The binder covered a patch of a Lentisphaerota molybdopterin oxidoreductase in which an exposed β-strand edge lay beside a helix, with arginines around the rim.

Target sequence: MKKHTRICIVCPAGCHLEILENDDGSFTVSGNTCPRGKAYALNEMRDPRRVVTAVVPVNSAKTACLPVRTDAPLPVALIDRLLKKLYSMRLEVPVKAGMVLIRDFEGTSVNVVLTRGAEE

The starting design was a minibinder of 68 residues: DNFRGKGLYYARIFWEDKDKDKGKARVSVYDKNDNLLKKGILTKDEIEKEFGLDYDDYPHYFEFYFYR

A model of the two together, with the target as the first chain:
């Protein structure tokens, strides 16, 4: 039996959810105060996705890296692969915020966007 | 160096106030296996110093992924 914890973002209460993974593959959810908290928890266990914030290396006099984020939730299983790709890149200045660095990452329709630019 | 060795880590950052310049955030840092390594309430300046972040437009909730 495996225990997971999540903070529910479906309602303003911000419930601290406990999710028990039973041996038969079912989930037991507790800690929710609204009816949709259970559905949120189950979706988290089946297909977890996150908007990813990270950094990319840059050749700049002012900084070694610049911030990026995904423009949609990315499957959690792909995050390590995304970070490895980002760390293999090295941007050349100038670059502008809003620039798409990676389009349609791994066929997910998720793009990676630069959130801060650098001129030098 | 609280995050020694090579590995993937992430911080969950949850702002308590819409005006992030004046507010605080709940911050939790995990390793790749979801083990909680550190937890606290930090100001914007403390978050920027701890993680090397310098964003103008933080989301209300975000997860920052990094290697150490």
């Amino acid at each position: 039996m495996k225990k997971h914890t999540r903070i529910c973002i479906v309602c303003p209460a911000g419930c601290h959810l406990e999710i028990l993974e039973n041996d038969d593959g079912s989930f037991t959810v507790s800690g929710n105060t609204c009816p949709r908290g259970k559905a949120y928890a189950l979706n988290e266990m089946r297909d977890p996705r996150r908007v990813v914030t990270a950094v990319v290396p840059v050749n700049s006099a002012k900084t070694a890296c610049l911030p990026v984020r995904t423009d949609a939730p990315l499957p959690v299983a792909l995050i390590d692969r995304l970070l490895k790709k980002l760390y293999s890149m090295r941007l050349e200045v100038p670059v502008k915020a809003g620039m798409v660095l990676i389009r349609d990452f791994e066929g997910t329709s998720v793009n990676v966007v630069l959130t801060r630019g650098a001129e030098e | 160096d609280n995050f020694r060795g090579k590995g993937l880590y992430y911080a969950r950052i949850f702002w308590e106030d819409k005006d992030k310049d004046k507010g605080k955030a709940r911050v939790s840092v995990y390793d790749k296996n979801d083990n909680l390594l550190k937890k606290g309430i930090l100001t914007k300046d403390e978050i920027e110093k701890e993680f090397g972040l310098d964003y103008d437009d933080y989301p209300h909730y975000f997860e920052f992924y990094f290697y150490r």

Every structure and every verdict on binding below came from computation, not from experiment. Each round applied one or more swaps to the working design, the best so far, which was replaced only when a variant ranked better.

Round 1 made the swap F64S in the binder's fourth strand, where phenylalanine rested against target T53, A54 and V55. The modelled interface deteriorated. The variant could not be placed reliably, probably because small, polar serine could not cover that stretch of strand.

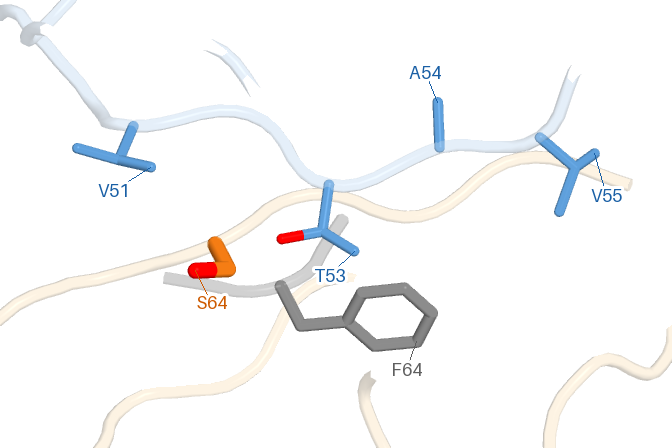
F64S beside target V51, T53, A54 and V55, with the old side chain gray, the new one orange and target residues blue. Dashes in these pictures mark polar contacts in a single prediction; the text follows the consensus of the predictions, so the two can differ.

In round 2, Y65E replaced the neighboring tyrosine, which lay against target V52, I79 and L83 and hydrogen-bonded to target T53, backbone to backbone. The variant ranked worse. Its position became uncertain, plausibly because a carboxylate is costly to bury among hydrophobic side chains.

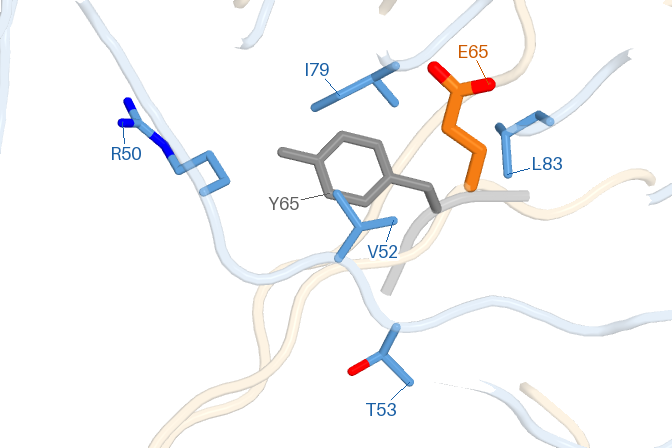
Y65E overlaid on the earlier pose, with target V52, T53, I79 and L83.

Round 3 lengthened an acidic loop residue with D54E; the aspartate had leaned on target R116 and formed a salt bridge with it. The modelled interaction got stronger, and this became the working design. E54 only grazed target P67 and R116, while binder F14 and Y55 lost their packing against target I9 and T53, respectively. These contacts did not explain the gain.

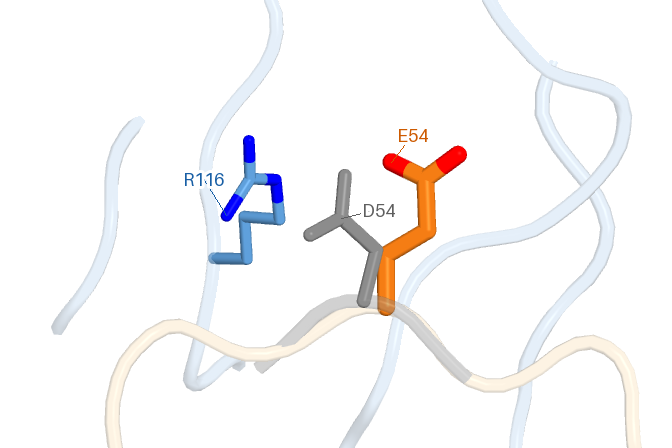
D54E beside target R116.

Round 4 tried D1I at the binder's N-terminus, which had no lasting contact with the target. The ranking was essentially unchanged, and the swap was not kept. Isoleucine found no partner either, although binder E54 settled against target R116.

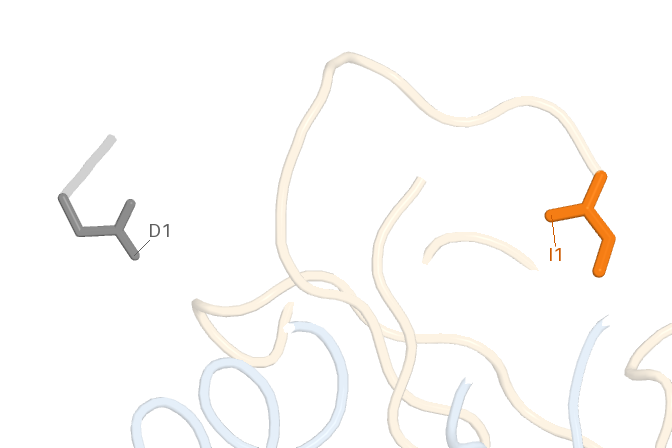
D1I, with the old binder overlaid on the new pose and no target residue nearby.

Round 5 paired two loop swaps: K18N, at a position without steady contact, and E54D, where glutamate brushed target P67 and R116. The pair came out behind in the prediction. Neither new residue engaged the target. The result agreed with round 3, though K18N may have contributed.

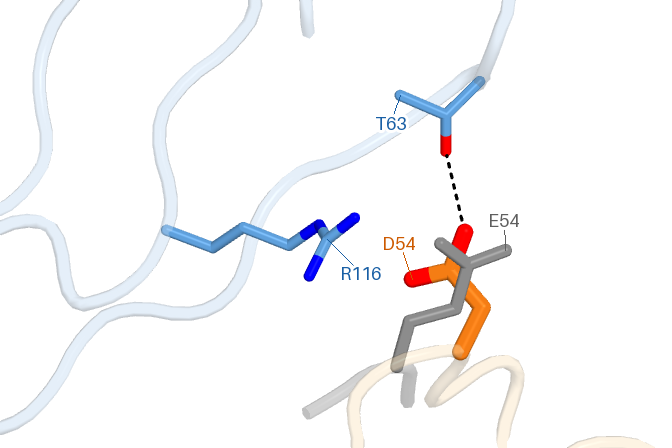
E54D with target T63 and R116.

Round 6 combined F3D, at an unengaged loop position, with F64V, at the ring covering target T53, A54 and V55. This variant was expected to be a weaker binder. Valine reached only T53, and binder D56 lost its salt bridge to target R116, although binder F14 and L53 gained packing against target I9 and T53. Reduced coverage at position 64 was the likelier cause, given round 1.

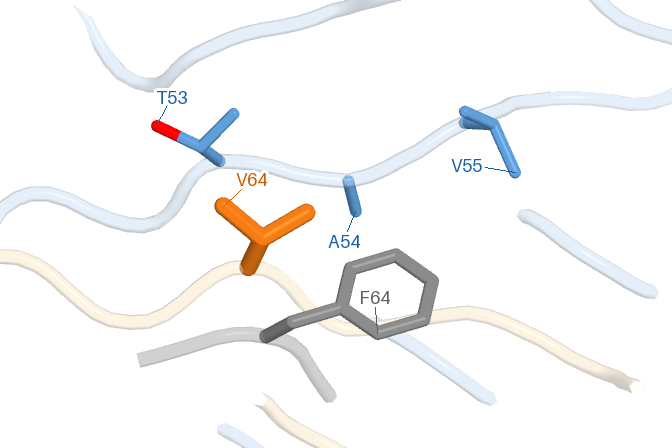
F64V beside target T53, A54 and V55.

In round 7, Y65I exchanged the tyrosine lying on target V52, I79 and L83 for a branched aliphatic residue. The modelled interface deteriorated sharply, leaving no dependable placement. Together with round 2, this suggested that hydrophobicity alone was insufficient and that the site favored the reach and flat shape of tyrosine.

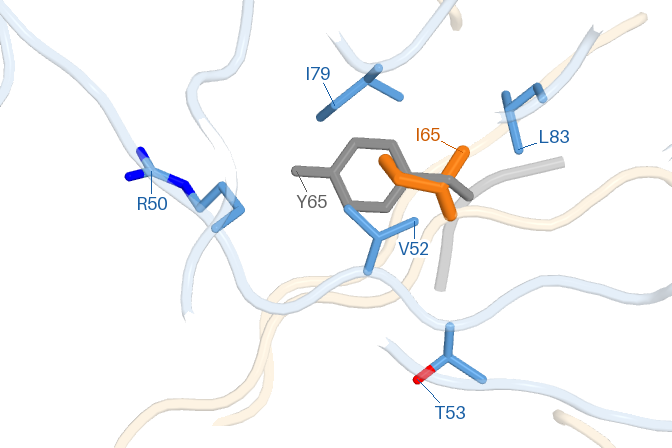
Y65I among target V52, T53, I79 and L83.

Round 8 reversed a fourth-strand charge with E63R. The glutamate had lain along target R50 in a salt bridge, while its backbone paired with target T53. The variant ranked worse and had no well-defined binding position. Repulsion between the new arginine and R50 was a likely reason.

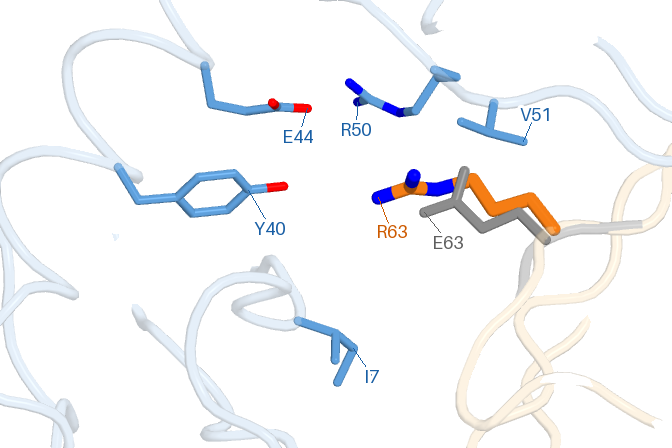
E63R with target I7, Y40, E44, R50 and V51.

Round 9 introduced F62L and F64T in the same strand. Both rings had touched target T53, with F64 also covering target A54 and V55. The modelled interaction got much weaker, and no convincing complex emerged. This fitted a need for aromatic bulk at position 64, but the share due to F62L remained unknown.

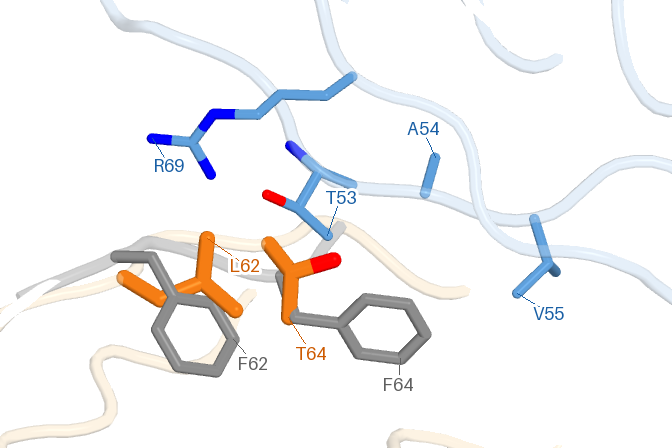
F62L and F64T overlaid on the earlier pose, with target T53, A54, V55 and R69.

Round 10 made P59K in the loop before that strand, where proline only skimmed target R69. The variant came out far behind in the prediction and could not be positioned with confidence. Proline's rigidity may have shaped the loop, or lysine may have been repelled by R69.

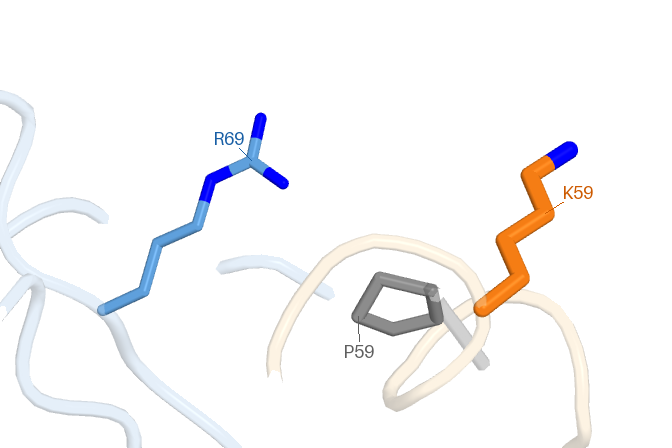
P59K beside target R69.

In round 11, L8K changed a first-strand leucine that rested on D80 and L83 of the target helix. The result was expected to be a much weaker binder. No reliable arrangement was found, suggesting that a charge was poorly tolerated near L83 despite the acidic D80 nearby.

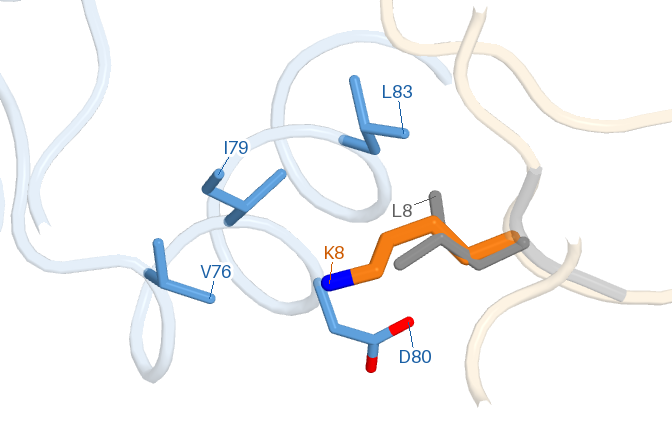
L8K overlaid on the earlier pose, with target V76, I79, D80 and L83.

Round 12 changed the same leucine with L8F and added Y67G, removing a fourth-strand tyrosine that hydrogen-bonded to target D80 and Y87 and lay against target L83, K84 and Y87. The variant came out about level and was not kept. F8 held no steady contact, and G67 scarcely reached the helix. Binder Y9, however, now packed against target L83, and binder K32 formed a salt bridge with target D80; at target R116, binder E54 gained packing as D56 lost its bridge. The new contacts may have offset the losses.

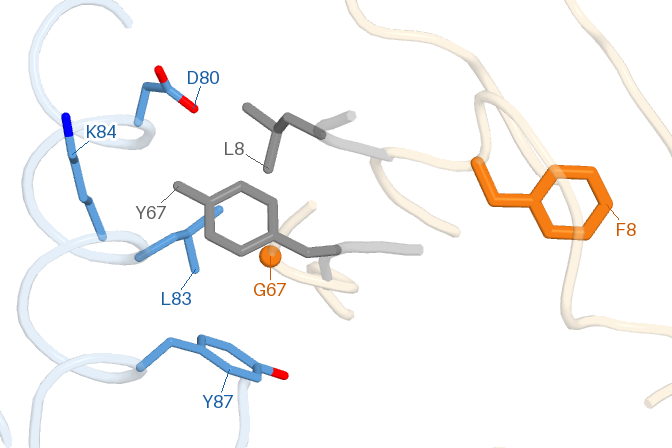
L8F and Y67G with target D80, L83, K84 and Y87.

Round 13 brought together the loop swaps E54D and Y58E. The glutamate had lightly touched target P67 and R116, and the tyrosine had no consistent partner. The modelled interface improved, and both swaps entered the working design. D54 packed against target R116 in a salt bridge, replacing the one from binder D56, while E58 paired with target R69. Because E54D restored the original residue, this design differed from the lower-ranked start only by Y58E, pointing to the value of an acid near R69.

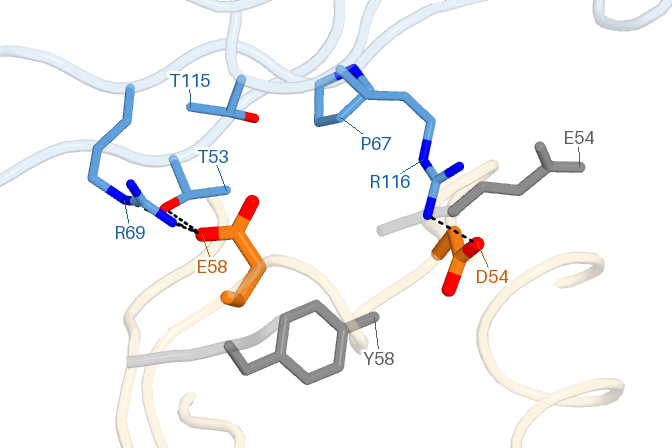
E54D and Y58E with target T53, P67, R69, T115 and R116.

Round 14 applied E63K, at the salt bridge to target R50, and Y67Q, at the tyrosine spanning target D80, L83, K84 and Y87. The variant ranked far worse, with no trustworthy placement. Charge repulsion and lost helix packing could both have contributed.

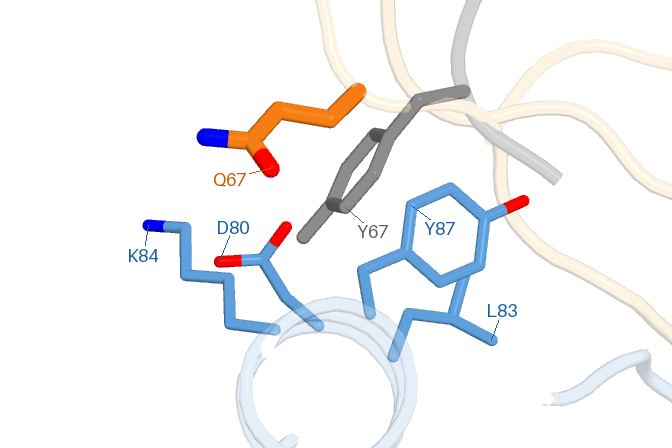
Y67Q overlaid on the earlier pose, with target D80, L83, K84 and Y87.

In round 15, D57L replaced a loop aspartate that formed a salt bridge with target R116 and, through its backbone, a hydrogen bond with target R69. The modelled interaction got weaker. Leucine made no lasting contact, and binder Y67 slipped off target K84. A nonpolar residue probably had little to offer these arginines.

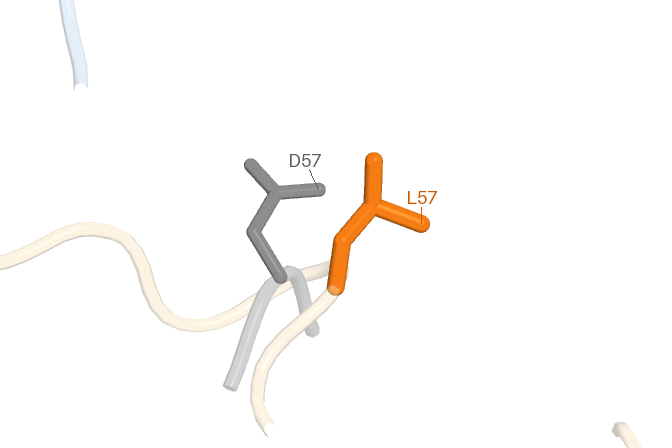
D57L, with the old binder overlaid on the new pose and no target residue in range.

Round 16 repeated D54E, now with E58 present, at the aspartate paired with target R116. The variant came out behind in the prediction, so D54 stayed. Glutamate kept both the packing and the salt bridge, leaving no obvious explanation. The contrast with round 3 suggested that the preferred length depended on the rest of the loop.

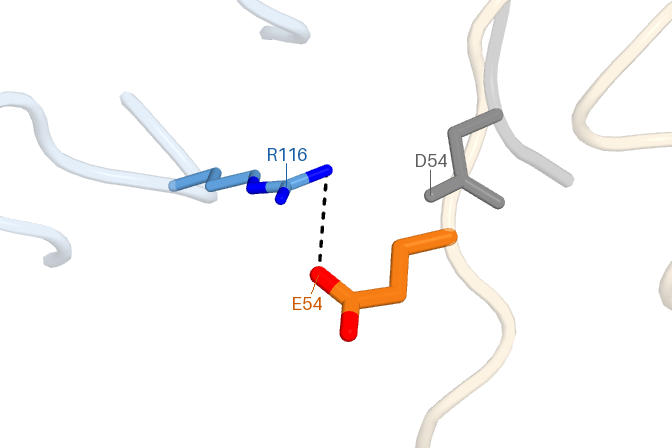
D54E next to target R116.

Round 17 tested E63Y at the glutamate that bridged to target R50. The modelled interface deteriorated. Tyrosine preserved the backbone bond to target T53 and reached target I9, but gave up the salt bridge. As with arginine and lysine here, losing the negative charge seemed costly.

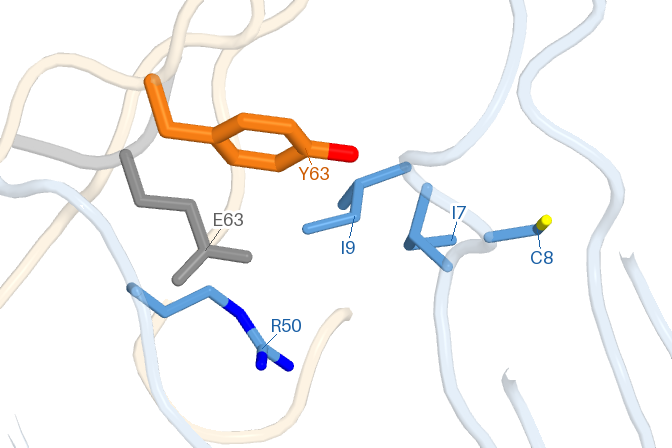
E63Y with target I7, C8, I9 and R50.

Round 18 removed a hydroxyl with Y55F, at a loop tyrosine that by then had no steady target contact. The modelled interface improved greatly, and the swap was kept. F55 and E58 of the binder now packed against target T53, binder L53 met target V55, and the backbone of binder D54 hydrogen-bonded to target R116. Without a hydroxyl to desolvate, the ring may have let the whole loop settle closer.

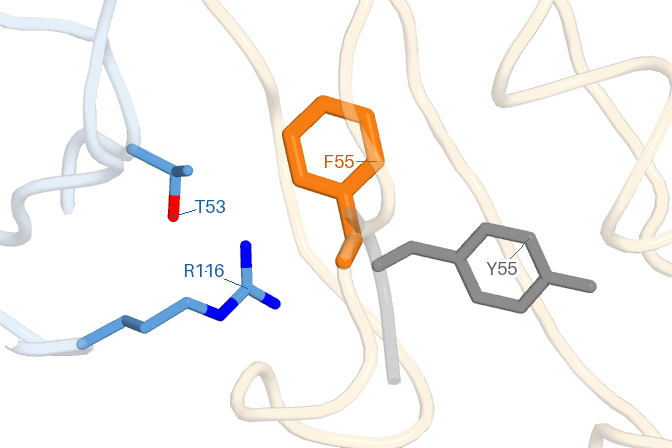
Y55F with target T53 and R116.

This last working design was the best overall. It differed from the start only by Y55F and Y58E, yet ranked far better and had a confidently predicted interface.

Final sequence: DNFRGKGLYYARIFWEDKDKDKGKARVSVYDKNDNLLKKGILTKDEIEKEFGLDFDDEPHYFEFYFYR

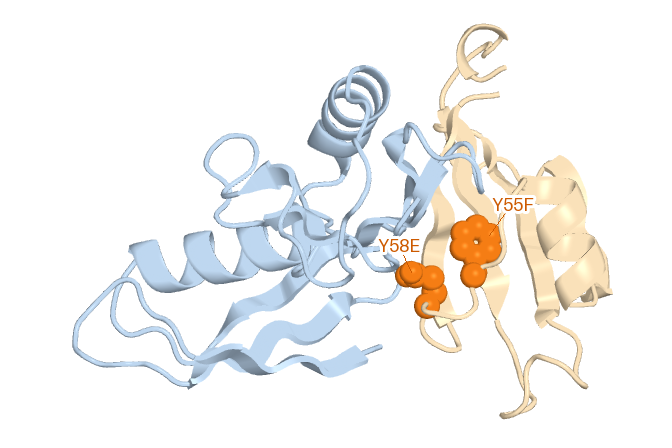
The final complex, with the target pale blue, the binder pale orange and side chains that differ from the start as orange spheres.

The predictions favored a binder whose fourth strand paired with the backbone of target T53 through positions 63 and 65. That strand did best with aromatic side chains: F64 over target T53, A54 and V55, and Y65 against target V52, I79 and L83. Glutamate was preferred at binder position 63, although its bridge to target R50 did not persist in the final model. Binder L8 and Y67 covered the target helix, though one joint replacement was tolerated.

In the binder loop, the predictions favored acids at 54 and 57 for target R116 and at 58 for target R69, along with phenylalanine at 55 and proline at 59. They disfavored smaller side chains at 64 or 65, leucine at 57, and positive charge at 8, 59 or 63.